The target is a DUF5615 domain-containing protein from Rhizobium rhizogenes.

Target sequence: MKLLVDECLSPQLAQRARDAGFGESSHVTWMNKAGWKDWELKGFILEGDWTFVTINSVDFRGPRSNPGSSGEYAGVDLHAGLICFNAPDGIRRDAQLEMLDAAIQIIEEHGGEIINMLIEVTLEDDGIEAQIFSLPPQELD

Starting nanobody, numbered sequentially along the chain: DVQLQASGGGSVQAGGSLRLSCVASQNLSNFWVLGWYRQVPGSQRERVALIGGKKTLYAGSVEGRFTISRDNAKNSIYLQMNNLKPEDSAVYYCRAALERVYWGQGTQVTVSS

Modelled complex:
Amino acid sequence: MKLLVDECLSPQLAQRARDAGFGESSHVTWMNKAGWKDWELKGFILEGDWTFVTINSVDFRGPRSNPGSSGEYAGVDLHAGLICFNAPDGIRRDAQLEMLDAAIQIIEEHGGEIINMLIEVTLEDDGIEAQIFSLPPQELD
Amino acid sequence: DVQLQASGGGSVQAGGSLRLSCVASQNLSNFWVLGWYRQVPGSQRERVALIGGKKTLYAGSVEGRFTISRDNAKNSIYLQMNNLKPEDSAVYYCRAALERVYWGQGTQVTVSS
Repeated sequence: MKLLVDECLSPQLAQRARDAGFGESSHVTWMNKAGWKDWELKGFILEGDWTFVTINSVDFRGPRSNPGSSGEYAGVDLHAGLICFNAPDGIRRDAQLEMLDAAIQIIEEHGGEIINMLIEVTLEDDGIEAQIFSLPPQELD
Repeated sequence: DVQLQASGGGSVQAGGSLRLSCVASQNLSNFWVLGWYRQVPGSQRERVALIGGKKTLYAGSVEGRFTISRDNAKNSIYLQMNNLKPEDSAVYYCRAALERVYWGQGTQVTVSS
């Protein structure tokens, strides 16, 4: 498994992921994809089997109340997972590292892979909440 | 709980073919991600192939030689393995995942030169 960190997040997240055992993890700027549009980056992510880490959650996951209804992951049949960072304001680097650590803990609890899963990591009043969901959402029987 | 029963392993000479099968104890809709993984003693279990509803993904070492498929009517996952090499020798595990991950018990594949 390998993480690709979005442009607006610190490149230190890519190094933290490598140190945690995801040695092929990278950052969008290290892959010469800085300034790429979301639809271009989506193609690269899916073809490369990347687990994507982003703060631009709505652009990729769609509305939080209905994940996968829109955004670049809408209608994607197979993906290596999406990790969305959510906060009311920008996220300081030290908080980003803690949020990534929370996501990595969930990944490890799922056997080291989050295929067709969404991890929502939310920074709230001095606390970090992380949850995992299916993406696309599973159909009710 | 989902139970997965893998079968179809065996011994074969290099260049040969095998077809692995995995039968699930319940229906696996197209929302399930199905796959085959393999493990050599002393190494980590590695991904060989995945299938979503229609999309497939292969490890580079098996691409062009192996084909994963699913038959939802039979609750079954298949791996057609062609042009087998000694490096393909391993225990092969089927995997089915939705909100939880389920594993088959494994089937041994041995490829002799």

All structures and binding effects here are computed predictions, not laboratory measurements.

Q: What does T56N+L57I+L98I do to the starting nanobody, our first parent?

A: It ranks far worse. In the parent, T56 in CDR2 grazes target L78, L57 rests against target D49, and L98 in CDR3 lies on target Q138. The swaps look mild, but the mutant cannot be placed reliably on the target, and no single swap can be blamed.

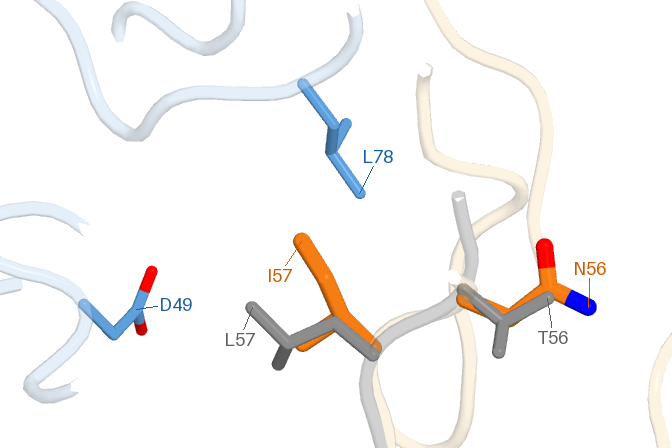
L57I and T56N laid onto the parent's pose near target D49 and L78, with old side chains gray, new ones orange and target residues blue. In every panel, a dashed line is a polar contact in that particular model; only those that persist from model to model count as bonds in the text.

Q: How does G52K in CDR2 fare?

A: Predicted binding is sharply reduced. G52 only brushes target D77 and L78. Lysine could in principle pair with the aspartate, yet no dependable pose emerges. The parent's present arrangement may leave little room for a side chain here.

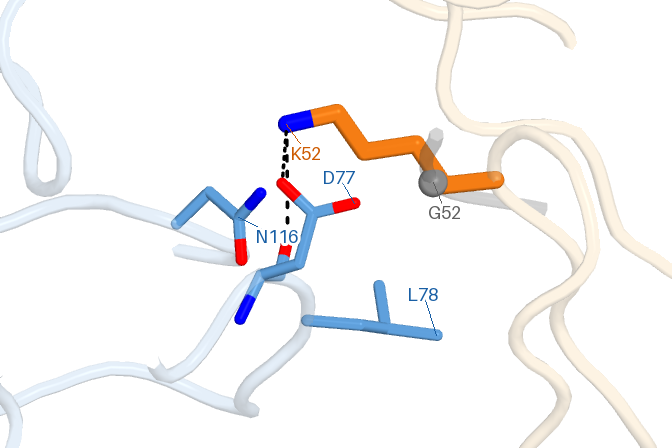
G52K beside target D77, L78 and N116.

Q: What about L50I+G52N, both in CDR2?

A: This mutant ranks far worse, with its placement uncertain. L50 makes a hydrophobic contact with target I115. Branching closer to the backbone could disturb that fit, or asparagine could crowd position 52.

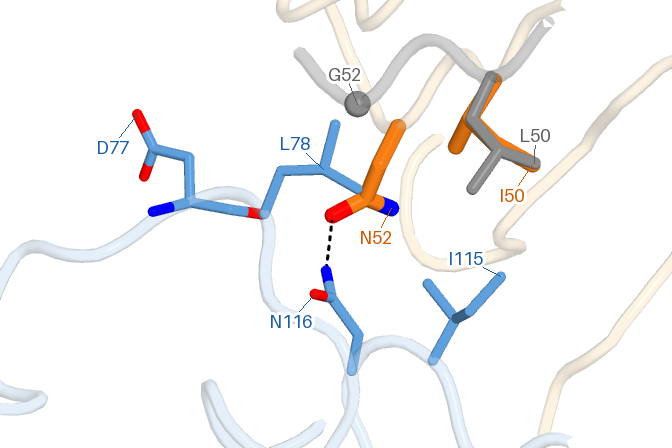
L50I and G52N near target D77, L78 and I115.

Q: And L50A+L57F?

A: The modelled interaction gets weaker. Alanine no longer reaches target I115 and merely skims L78, although the binder's R47 gains contact with I115. F57 sits against target D49, as leucine did. The lost leucine contact at 50 is a plausible cost, but the swaps are not tested separately.

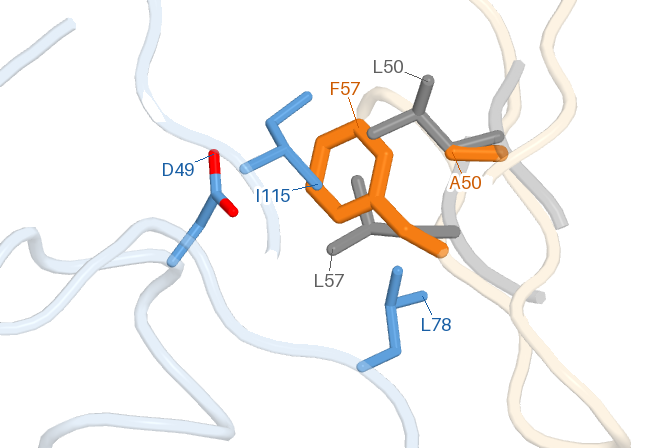
L50A and L57F with target D49, L78 and I115.

Q: What happens with L50Y+K55H?

A: It ranks far below the parent and has no trustworthy pose. K55 in CDR2 lies along target D77 and L78, with a backbone hydrogen bond to D77. Histidine is shorter and mostly uncharged, a possible drawback beside an acid, while tyrosine adds bulk at the contact with target I115.

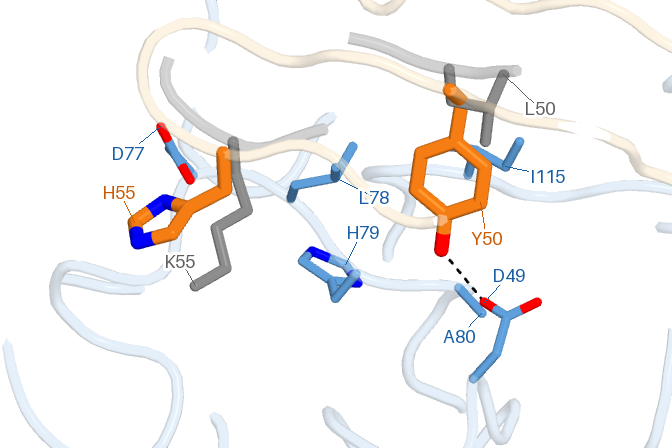
L50Y and K55H near target D77, L78 and I115.

Q: Does A97S in CDR3 matter?

A: Predicted binding is essentially unchanged. Neither alanine nor serine makes lasting contact with the target. The binder's L50 picks up target L78 and its L98 forms a backbone hydrogen bond to target S134, but the swap is not kept.

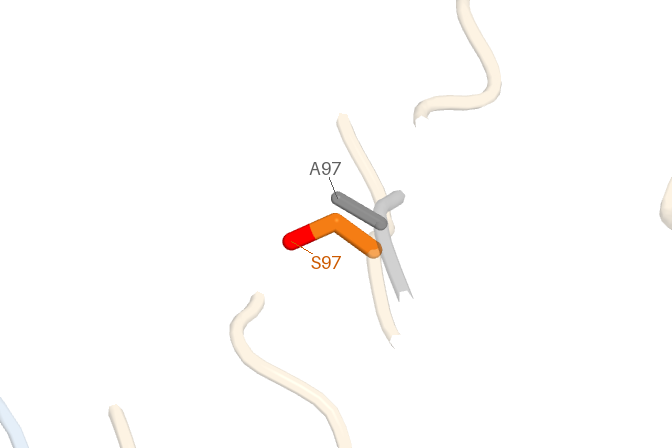
A97S, with no target residue close enough to be drawn.

Q: How does G52R+E99Q compare?

A: It ranks far worse, and the model cannot settle on a pose. E99 in CDR3 touches and hydrogen-bonds to target Q138, which glutamine could also do. That makes the large arginine at 52 the likelier problem in this arrangement, though it is not isolated.

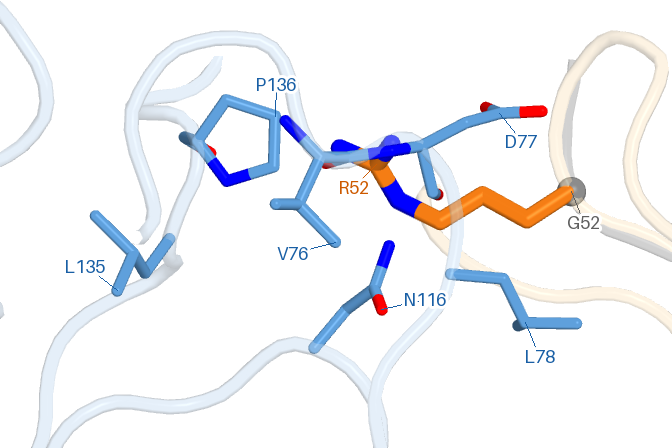
G52R laid onto the parent's pose near target D77, L78 and N116.

Q: What comes of K55N+R95E+L98V?

A: The modelled interaction gets much weaker, leaving no credible pose. The swaps remove a positive charge beside target D77 and shorten the residue against target Q138. They also reverse the charge at 95 in CDR3, which lightly touches target E113 and I115. Repulsion from this acidic surface may contribute.

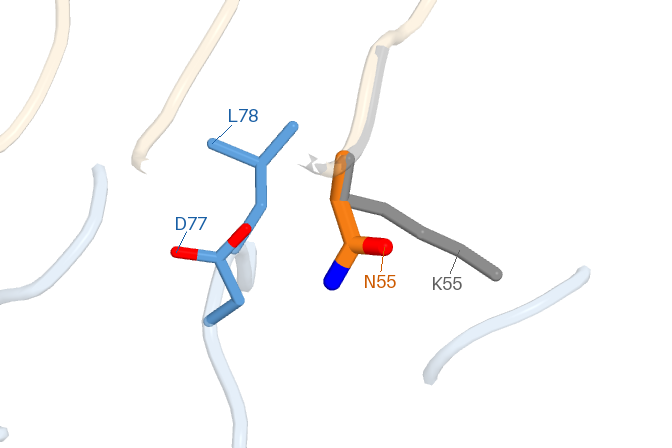
K55N laid onto the parent's pose beside target D77 and L78.

Q: And G53I+L57N+L98I?

A: This one ranks far worse, with no reliable placement. G53 in CDR2 hydrogen-bonds through its backbone to target D77, and isoleucine may restrict the loop shape that allows this. The leucines against target D49 and Q138 change too, so the cause stays open.

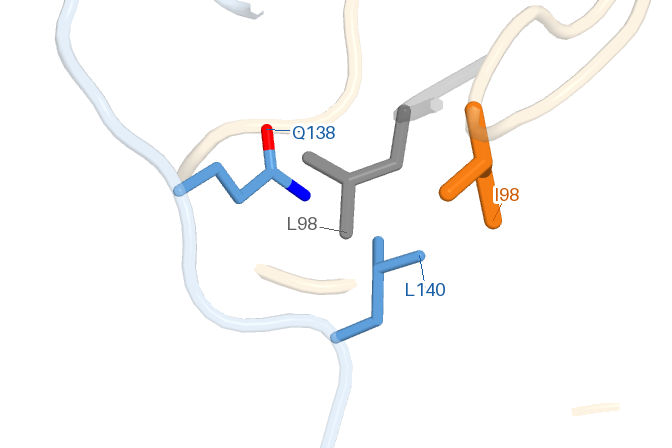
L98I near target Q138 and L140.

Q: What does G53K do alone?

A: Predicted binding is reduced. The backbone hydrogen bond to target D77 survives, but lysine adds no salt bridge. The binder's W32 gains target P136, while its F31 loses target E139 and its L57 loses target D49. Replacing the flexible glycine may disturb the surrounding fit.

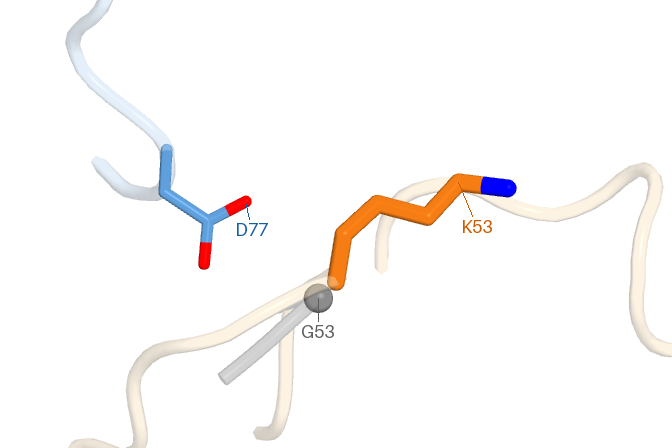
G53K beside target D77.

Q: How about L57K?

A: It ranks better and becomes the parent. Lysine keeps leucine's contact with target D49 and adds a hydrogen bond to the backbone of target L46. A long side chain ending in an amine probably suits this spot, since it can donate a bond that leucine cannot and brings positive charge near an acid.

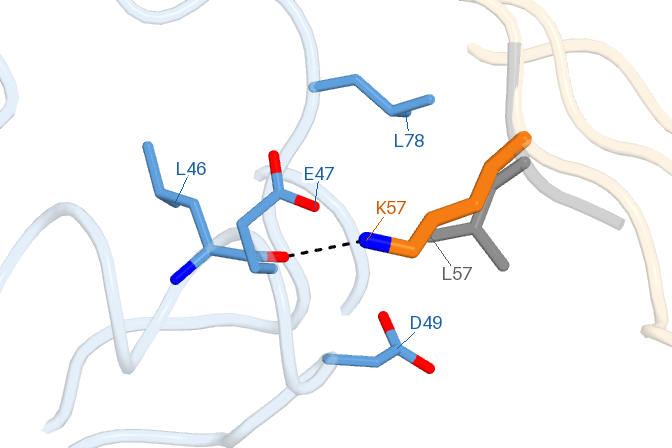
L57K with target L46, E47, D49 and L78.

Q: What is the effect of V33Y+T56Y?

A: Predicted binding falls steeply, and the pose becomes uncertain. V33 in CDR1 nestles against target L78, I115 and N116, where tyrosine may simply be too large. The second ring, replacing T56 at the edge of target L78, could also interfere.

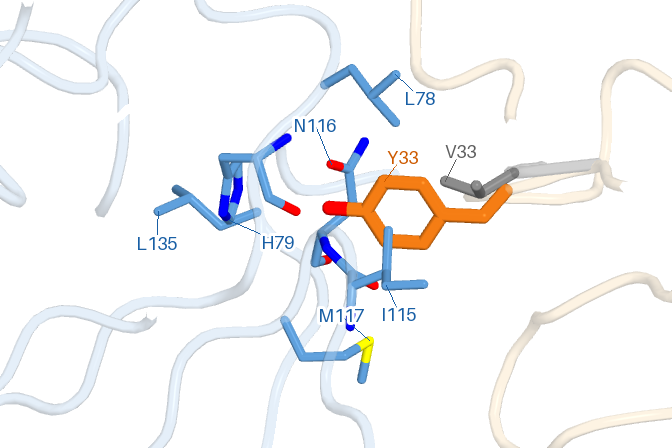
V33Y laid onto the parent's pose near target L78, I115 and N116.

Q: Where does F31D+R95L land?

A: It ranks better, and both swaps carry forward. F31 in CDR1 was lying against target P137 and Q138, whereas aspartate makes no stable contact. L95 settles onto target I115, which arginine only grazed. That hydrophobic match is an appealing explanation, though neither swap is tested alone.

The pose also shifts. The binder's Y37 gains target I115, its R47 rests on target D49, and its R100 hydrogen-bonds to the backbone of target E109. In exchange, R47 loses its salt bridge to target E113, and the binder's G53 and K54 give up their backbone bonds to target D77.

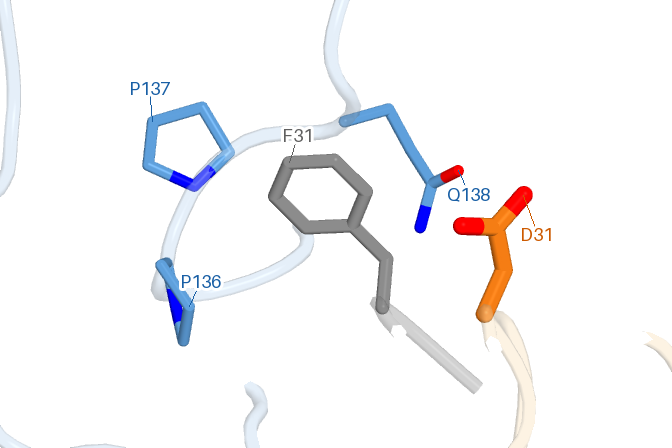
F31D near target P136, P137 and Q138.

Q: What does L50E+L95S do to this parent?

A: The modelled interaction gets far weaker, with no convincing pose. Both leucines lean on target I115. Replacing them with an acid and a small polar residue probably strips away hydrophobic cover for that isoleucine.

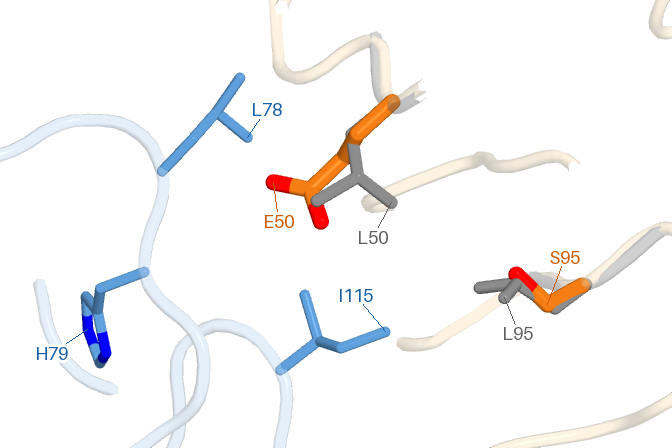
L50E and L95S laid onto the parent's pose near target L78, H79 and I115.

Q: And L50Y+G52Y+V101N?

A: It ranks far worse. Y50 leaves target I115 for D77 and L78, and Y52 meets target D77. In CDR3, V101 had a backbone-to-backbone hydrogen bond with target H110. N101 instead bonds to the backbone of target I114 and I115, while still touching E113.

The binder's K55 gains a salt bridge to target D77, but its Y37 loses target E113, and its R100 and W103 lose their bonds to the backbone of target E109 and G111. The new contacts apparently do not make up for the old ones.

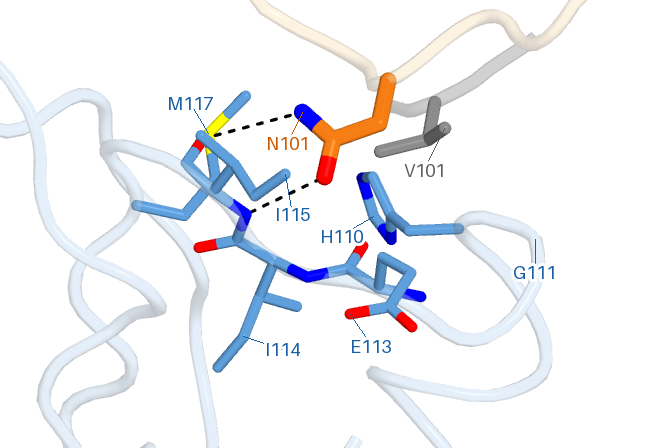
V101N with target H110, E113, I114 and I115.

Q: How does G52K+E99L+R100K fare?

A: Predicted binding is improved, and this mutant becomes the parent. K52 lies against target L78, and the binder's K55 forms a salt bridge with target D77. E99 only skimmed target H110, M117 and S134, while L99 rests on F133 and S134, plausibly a better hydrophobic fit. K100 keeps arginine's contact with target H110 but loses the bond to the E109 backbone.

G52K alone ranked far worse on the starting nanobody. The shifted pose may now give lysine room, or the other two swaps may offset its cost.

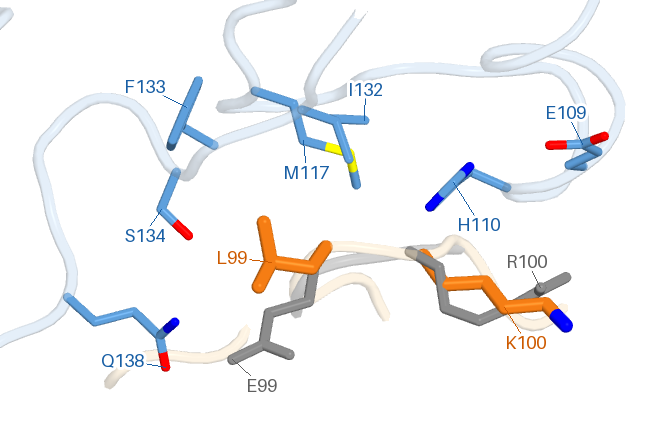
E99L and R100K near target E109, H110, F133 and S134.

Q: What about A97N?

A: It ranks worse, so the parent stays. A97 now lightly touches target I115 and M117. Asparagine adds a hydrogen bond to the I115 backbone, but the binder's L99 loses target F133 and S134. The larger side chain may nudge CDR3 out of position.

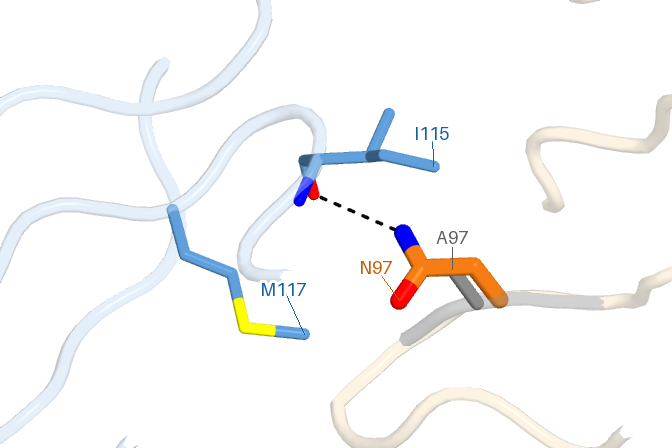
A97N beside target I115 and M117.

The best design carries F31D+G52K+L57K+R95L+E99L+R100K. It ranks far better than the start, and its interface is predicted with confidence.

Final sequence: DVQLQASGGGSVQAGGSLRLSCVASQNLSNDWVLGWYRQVPGSQRERVALIKGKKTKYAGSVEGRFTISRDNAKNSIYLQMNNLKPEDSAVYYCLAALLKVYWGQGTQVTVSS

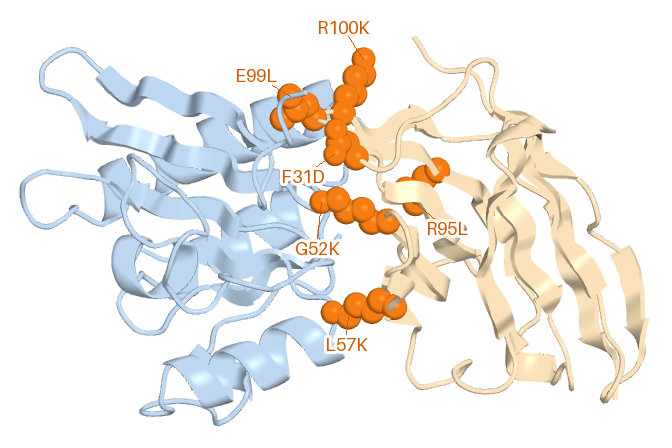
The final complex, with the target pale blue, the binder pale orange and side chains that differ from the start as orange spheres.

The predictions favor a hydrophobic center over target I115 and L78, supplied by the binder's V33, Y37, L50 and L95. Beside it, they favor positive, hydrogen-bonding side chains: binder R47 pairs with target D49, K55 pairs with target D77, and K57 reaches the target L46 backbone. Of the retained swaps, only L57K shows its benefit in isolation.

In CDR3, the favored design places L98 against target Q138, L99 on target F133 and S134, and K100 against target H110. Bonds to the target backbone complete the interface, from binder V101 to H110, W103 to G111, and Q44 to M1, G23 and E24.

The predictions argue against losing leucine at 50, putting an acid or small polar residue at 95, or adding bulk at 33, though all these were tried alongside other swaps. They also favor keeping glycine at 53 and a small residue at 97. Lysine at 52 appears to depend on context, so judge it in the current pose, and weigh any new hydrogen bond against the contacts it displaces.